# Shaping a nanobody against a SpoIIAA-like protein

Our target is a SpoIIAA-like protein from Geobacteraceae. The site is a mostly helical surface with neighboring strands and loops, offering both hydrophobic and charged side chains.

Target sequence: MAVVTIQIQNDIMIVNVVGRLSFDEITDTIKHRYDMVTCHVLWDFSRGNVGDITTEQFKQILALAKEYRPFCEGAKTAYVSTIDSNFGMTRMFSTMAEIAGLPYPYKAFRSFDEAVDWLRE

Starting nanobody, 122 residues: EVQLVESGGGLVQPGGSLRLSCAASGFTFSSYDMSWVRQAPGKGLEWIGEIFVSGSTYYNPSLKSLVTISRDNSKNTLYLQMNSLRAEDTATYYCTAYIDYSGSTSSEKGYWGQGTTVTVSS

A model of the two together, with the target as the first chain:
């Protein structure tokens, strides 16, 4: 179980995760919070992690993100994780998003500041 | 030009072991994270795991006990060791690299090999 909080910083919606984020918590966040997205999204796992997510569950997450995300020209999604296991999971998300042909670039970072810099490029 | 060439696939019996190789060229291999992905016949892609520049690894939890990823930077080669193979491990296995070039887009780029096929059958 995790605590998920939303912050808006200019055109970036920051999803802060503390604790172990489940599949259901991910899908609930997308369904109920992505209407707040103005352009960019940053998932910050610096103080959290993602629980075990199956390949099928990843596919469902990607489909929901494609459905619920408002359009913004040039939109990007960044993931921030400071530990290797979280970083690996976020790399899996970006790889599967690329394969699925999602219209927005996805990228994993170990540093929050680097992620914000990339989003604003 | 970035090239990734997988090898080591073939027919193996259930319960057997196999090591796949991915020969890399066209980039500074030691500077980038590498991963393995597979696709079973008629199925979608499944991420297997990743090895970071640090040498640390992370695996798909459902495969963690069956696979080991390693790299040899002196040979520009990525490896996938698979043990206790089952019929459901029959797939084409691809290696991937995540490369961010000076002068490229700000996005990290994923590169793929052509794959090597593993068939697990009695």

Numbering runs sequentially along each chain rather than by an antibody scheme. Every structure and binding effect here is computed, and none has been tested experimentally.

## Tyrosine 58 to asparagine, serine 106 to phenylalanine, glutamate 108 to tryptophan

The binder's Tyr58 lies in the CDR2 loop, and Ser106 and Glu108 in CDR3. Their contacts are unknown, since the starting nanobody has no reliable placement on the target. Do these substitutions affect binding?

They seem to: predicted binding weakens. The variant cannot be placed either, so no contacts explain why. We keep the starting design.

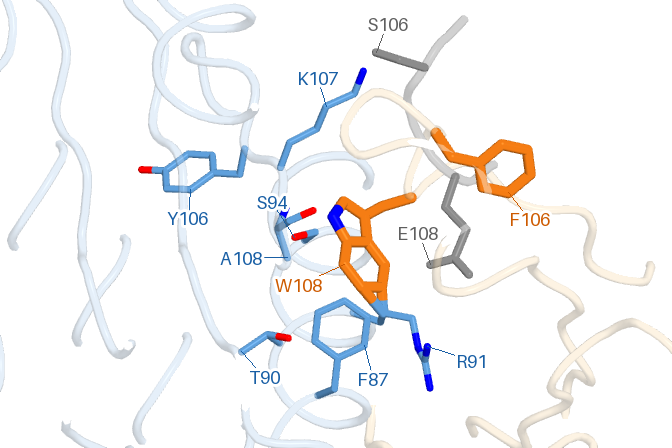
Binder glutamate 108 to tryptophan and serine 106 to phenylalanine are overlaid, old side chains gray and new ones orange, near target Phe87, Arg91 and Tyr106 in blue. Dashes in these pictures mark polar contacts in a single prediction; a bond that most other predictions lack is treated as absent in the text.

## Aspartate 33 to threonine, tyrosine 58 to arginine, tyrosine 98 to aspartate

This step alters a charge in each CDR, again with no known contacts to start from. Is the variant an improvement?

No, it is a predicted regression. Its placement is also uncertain, leaving the cause open, and the starting design stays.

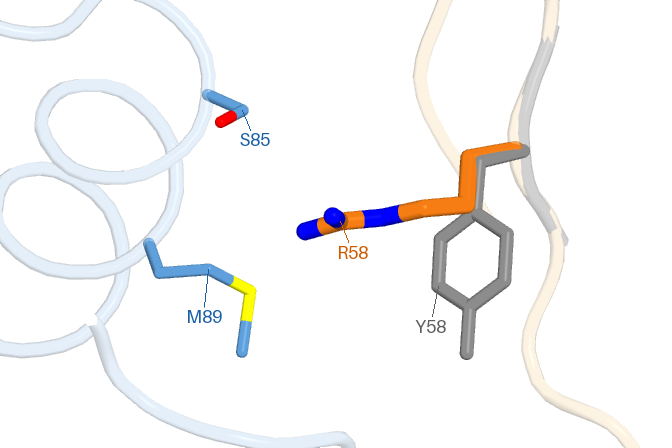
Binder tyrosine 58 to arginine is overlaid near target Ser85 and Met89.

## Tyrosine 58 to isoleucine, serine 106 to glycine

Both side chains shrink, one in CDR2 and one in CDR3, neither with an established partner. Would we prefer this variant to the running best?

Yes, it is predicted to bind far better, and both substitutions carry forward. A credible pose appears, with Ile58 against target Asp84 and the Gly106 backbone hydrogen-bonded to target Trp118. Isoleucine may fit more compactly while glycine lets CDR3 bend, but we cannot divide the credit.

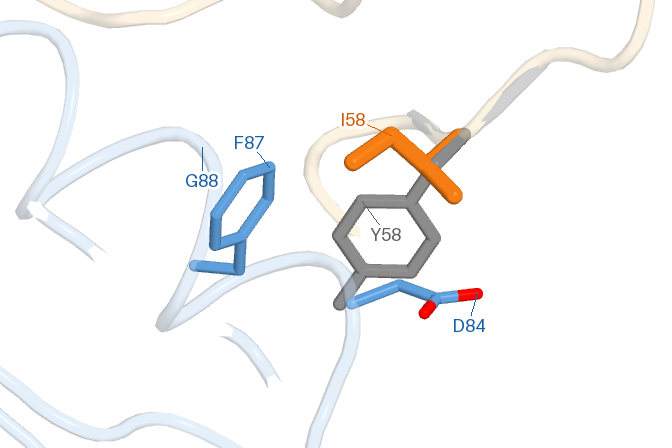
Binder tyrosine 58 to isoleucine is overlaid near target Asp84, Phe87 and Gly88.

## Glutamate 50 to isoleucine, tyrosine 98 to glycine, aspartate 100 to glutamine

In CDR2, Glu50 lies against target Arg91 and forms a salt bridge with it. In CDR3, Tyr98 rests on target Arg91 and Thr95, and Asp100 pairs with target Lys107. Does replacing them improve, impair or maintain binding?

It likely impairs binding severely, and the pose becomes uncertain. Removing two salt bridges and an aromatic ring could explain this, though their separate costs are unknown.

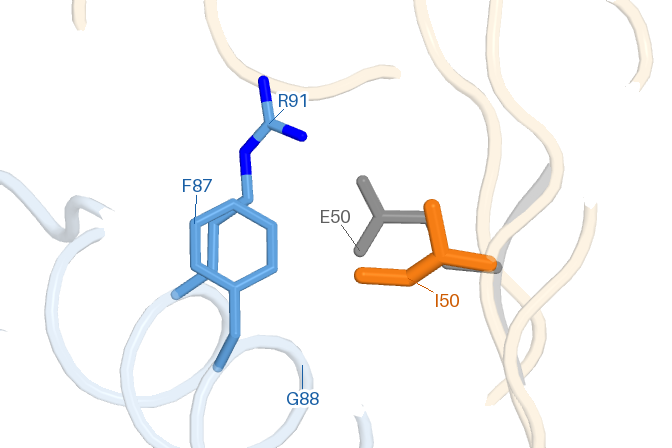
Binder glutamate 50 to isoleucine is overlaid near target Phe87, Gly88 and Arg91.

## Serine 107 to glycine

Ser107 in CDR3 sits against target Pro105. Should we prioritize a binder with glycine here?

Yes, predicted binding rises, and this becomes the running best. Gly107 only grazes target Pro105, Tyr106 and Trp118, but its neighbor Glu108 now settles against target Arg91 and Ser94. Binder Trp47 also trades target Met89 and Met92 for Asp84. The benefit is probably indirect, with a more flexible loop seating Glu108 better.

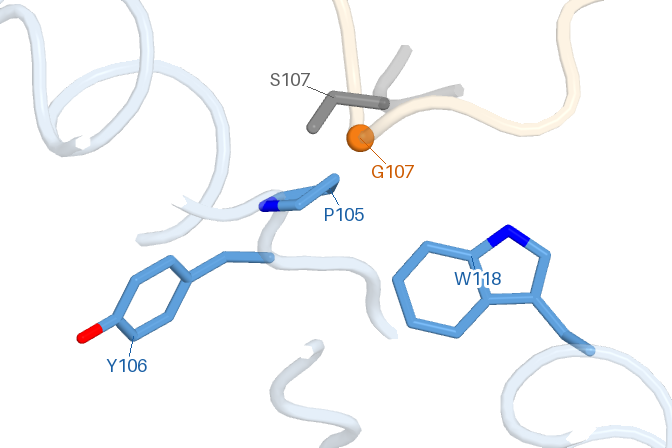
Binder serine 107 to glycine appears beside target Pro105, Tyr106 and Trp118.

## Tyrosine 32 to asparagine, glutamate 50 to proline, valine 53 to alanine

Tyr32 in CDR1 and Val53 in CDR2 make no consistent target contact, while Glu50 pairs with target Arg91. Does this step affect binding?

Apparently so: modeled binding weakens sharply, and no dependable pose remains. We might suspect the lost salt bridge or proline's constrained backbone, although the other substitutions could disturb loop shape.

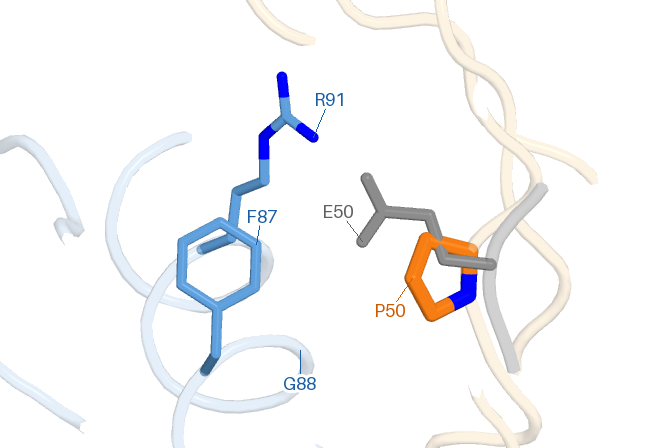
Binder glutamate 50 to proline is overlaid near target Phe87, Gly88 and Arg91.

## Glutamate 50 to proline

Now only Glu50, the CDR2 partner of target Arg91, changes. Does proline alone represent an improvement?

No, the prediction is a large regression, with no clear placement. In this background the single substitution is enough to do the damage, plausibly by removing the charge pairing and restricting the backbone.

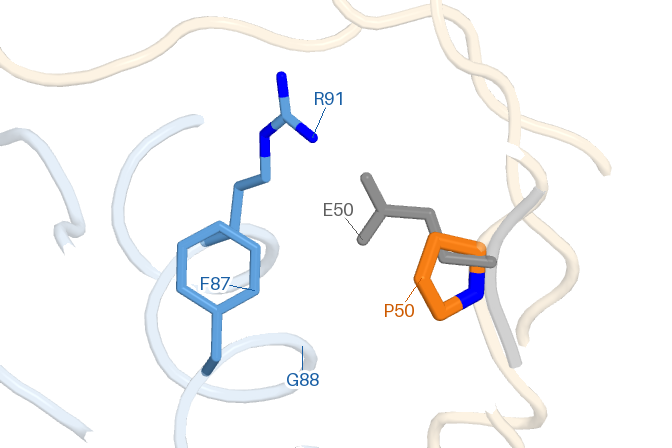
Target Phe87, Gly88 and Arg91 accompany an overlay of binder glutamate 50 to proline.

## Phenylalanine 29 to isoleucine, glutamate 50 to proline

Phe29 in CDR1 has no lasting target contact, and Glu50 still pairs with target Arg91 in the running best. Would replacing both be preferable?

No, the running best is expected to bind far better. The variant finds no convincing pose, so Ile29 apparently does not compensate for Pro50.

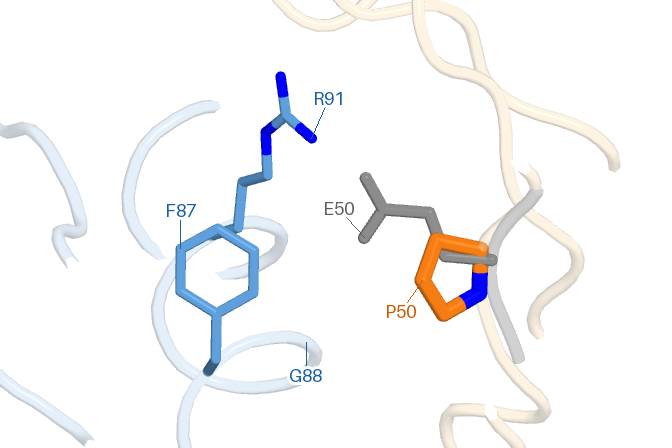
An overlay shows binder glutamate 50 to proline with target Phe87, Gly88 and Arg91.

## Glutamate 50 to glutamine, glycine 106 to tryptophan

Binder Glu50 forms its salt bridge with target Arg91, and the Gly106 backbone bonds to target Trp118. Will a neutral amide and a large ring improve, impair or maintain binding?

They likely impair it greatly, leaving the placement unresolved. Glutamine keeps glutamate's shape without its charge, and tryptophan may crowd CDR3. Either could be responsible.

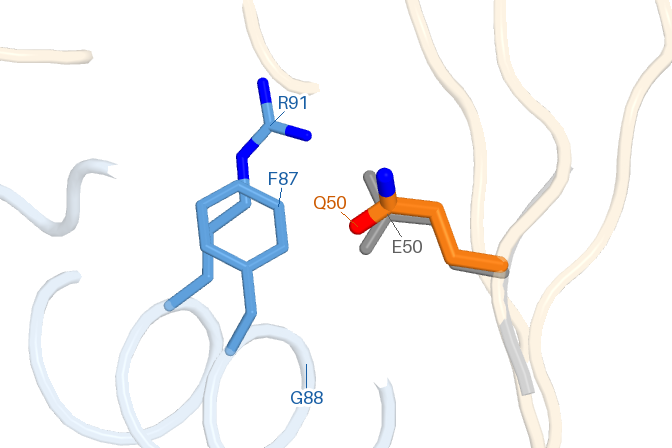
Binder glutamate 50 to glutamine appears beside target Phe87, Gly88 and Arg91.

## Isoleucine 58 to tyrosine, glutamate 108 to serine, glycine 110 to serine

Ile58 in CDR2 touches target Asp84. In CDR3, Glu108 lies across target Arg91, Ser94 and Thr95, with a salt bridge to Arg91 and a backbone hydrogen bond to target Tyr106. Gly110 brushes target Thr95 and Ile99. Should this variant take priority?

No, computed binding falls steeply and the pose loses definition. Serine has neither the reach nor the charge of Glu108, a plausible cause, though the other substitutions may contribute.

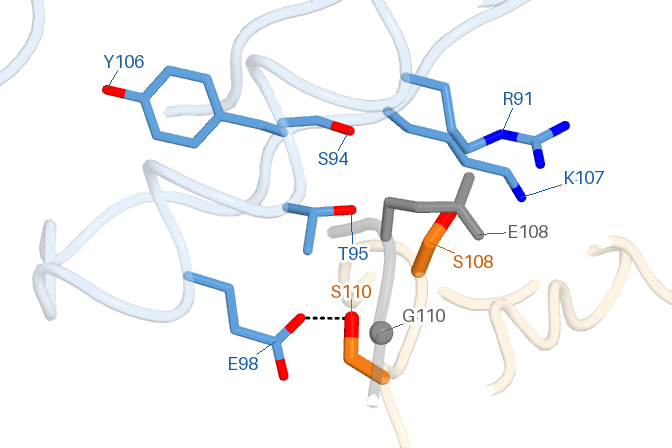
Binder glutamate 108 to serine and glycine 110 to serine appear with target Arg91, Ser94, Thr95 and Tyr106.

## Threonine 105 to phenylalanine, glycine 106 to glutamate, glycine 107 to valine

Along CDR3, Thr105 skims target Lys76, Trp118 and Glu121, Gly106 bonds to target Trp118, and Gly107 grazes target Pro105, Tyr106 and Trp118. Does enlarging all three affect binding?

It seems to: predicted binding is much weaker. Phe105 finds no stable partner, and Val107 presses on target Pro105. Glu106 keeps the backbone bond but lies near the like charge of target Glu121. Binder Glu108 loses its packing against target Arg91, Ser94 and Thr95, suggesting that repulsion and bulk unseat the loop.

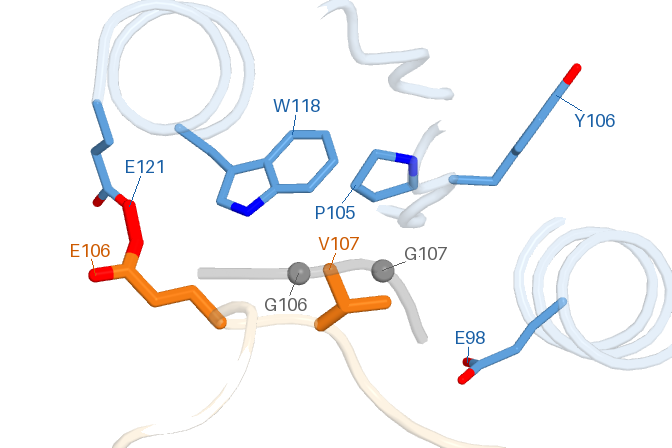
Binder glycine 106 to glutamate and glycine 107 to valine appear with target Pro105, Trp118 and Glu121.

## Glutamate 50 to proline, tyrosine 101 to aspartate, glycine 110 to proline

Glu50 in CDR2 pairs with target Arg91. In CDR3, Tyr101 has no regular partner, and Gly110 lightly meets target Thr95 and Ile99. Is this combination an improvement?

Yes, it is a predicted improvement, and all three substitutions carry forward. The pose shifts, putting Pro50 against target Gly88 and Met92 and Pro110 against target Thr95, while Asp101 has no steady contact. Binder Ser35, Leu45 and Glu46 gain packing with target Met92, Ile99 and Thr55, respectively. Binder Asp33, Val37 and Trp47 lose theirs with target Arg91, Met92 and Asp84.

Since Pro50 alone fares badly, one or both companions change its effect, perhaps by favoring a pose where nonpolar packing offsets the missing salt bridge.

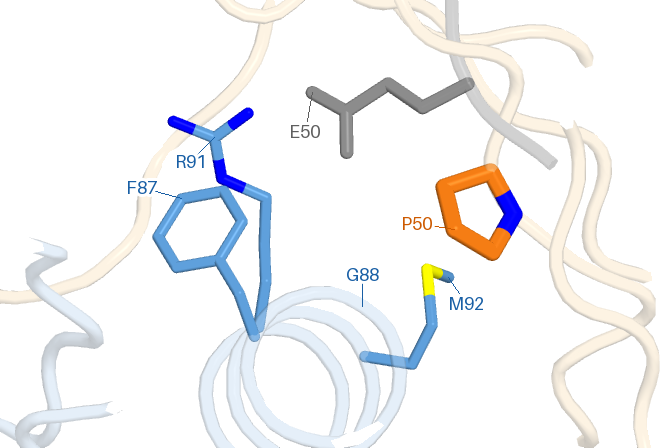
Binder glutamate 50 to proline appears beside target Phe87, Gly88, Arg91 and Met92.

## Threonine 57 to isoleucine

Thr57 in CDR2 makes no sustained target contact. Would we prefer isoleucine here?

No, the running best is predicted to bind far better. Ile57 also lacks a partner. Elsewhere, binder Tyr98 gains contact with target Met92, and binder Thr105 loses its backbone hydrogen bond to target Trp118. These remote changes do not readily explain so large a loss.

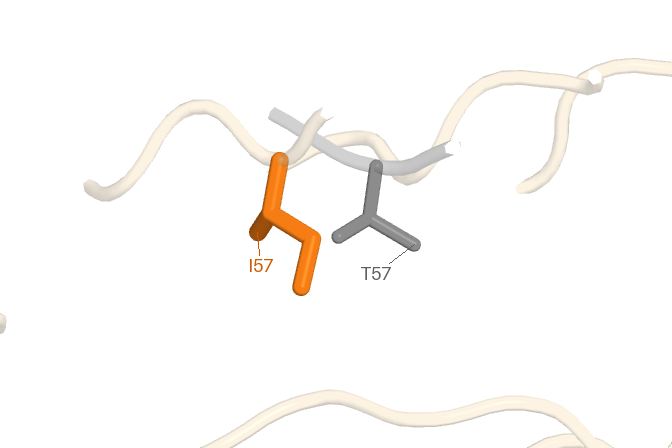
Binder threonine 57 to isoleucine appears with no target residue close enough to draw.

## Serine 35 to leucine, glycine 107 to threonine

Ser35 in CDR1 rests on target Met92, while Gly107 in CDR3 skims target Glu98, Pro105, Tyr106, Lys107 and Trp118. Does this step improve, impair or maintain binding?

It likely impairs binding badly, and the variant cannot be placed reliably. One or both positions may lack room for a larger side chain.

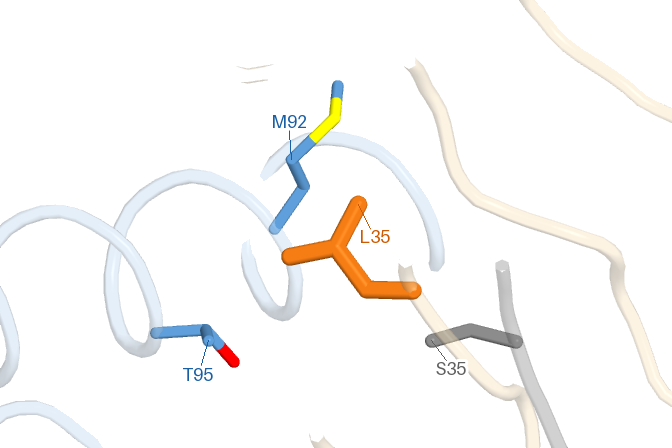
Binder serine 35 to leucine appears beside target Met92 and Thr95.

## Serine 104 to asparagine

Ser104 in CDR3 makes glancing contact with target Lys107, Trp118 and Glu121. Should we prioritize asparagine?

There is no particular reason to: predicted binding is about the same, and the running best stays. Asn104 brushes the same residues, as we might expect of a polar exchange at the rim.

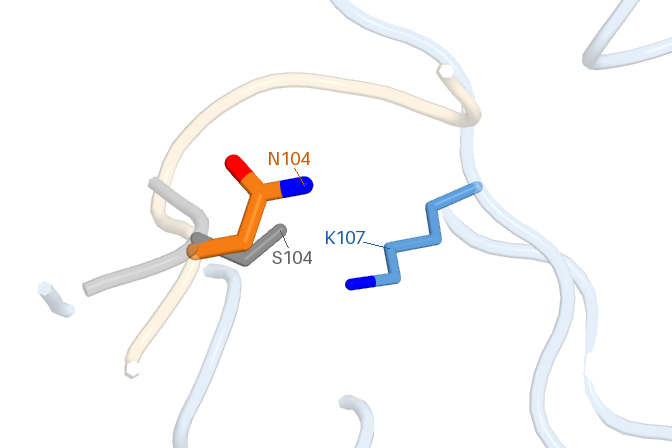
Binder serine 104 to asparagine appears beside target Lys107.

## What this target wants

The overall best design carries Pro50, Ile58, Asp101, Gly106, Gly107 and Pro110. It is predicted to bind far better than the start, with moderate confidence in the modeled interface.

Final sequence: EVQLVESGGGLVQPGGSLRLSCAASGFTFSSYDMSWVRQAPGKGLEWIGPIFVSGSTIYNPSLKSLVTISRDNSKNTLYLQMNSLRAEDTATYYCTAYIDDSGSTGGEKPYWGQGTTVTVSS

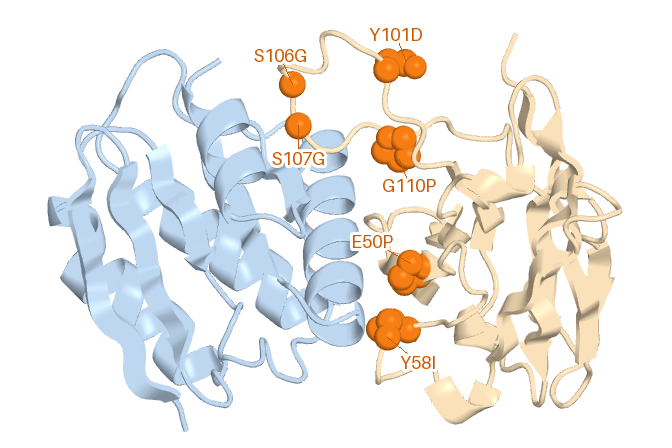
The whole complex shows the target in pale blue and the binder in pale orange, with side chains that differ from the start as orange spheres.

The predictions favor acidic partners for target Arg91, supplied by binder Asp33 and Glu108, with Tyr98 lying against the same arginine. Glu108 also hydrogen-bonds to the target backbone at Tyr106 and Ala108. Just before it, glycines at binder positions 106 and 107 appear to suit a close approach, where the backbones of Thr105 and Gly106 bond to target Trp118.

Along the helical face, the models favor mostly nonpolar side chains. Binder Phe52 and Ile58 gather around target Asp84, and framework Leu45, Trp47 and Trp112 cover the patch formed by target Met89, Met92, Phe93, Met96 and Ile99. Binder Pro50 joins this packing, but among the variants tried it is favored only alongside Asp101 and Pro110.

The predictions argue against isoleucine at binder position 57 and against replacing Glu50 without compensation. More tentatively, because these substitutions come in groups, they discourage bulk at binder positions 35 and 105 to 107, negative charge near target Glu121, and loss of binder Tyr98 or Glu108.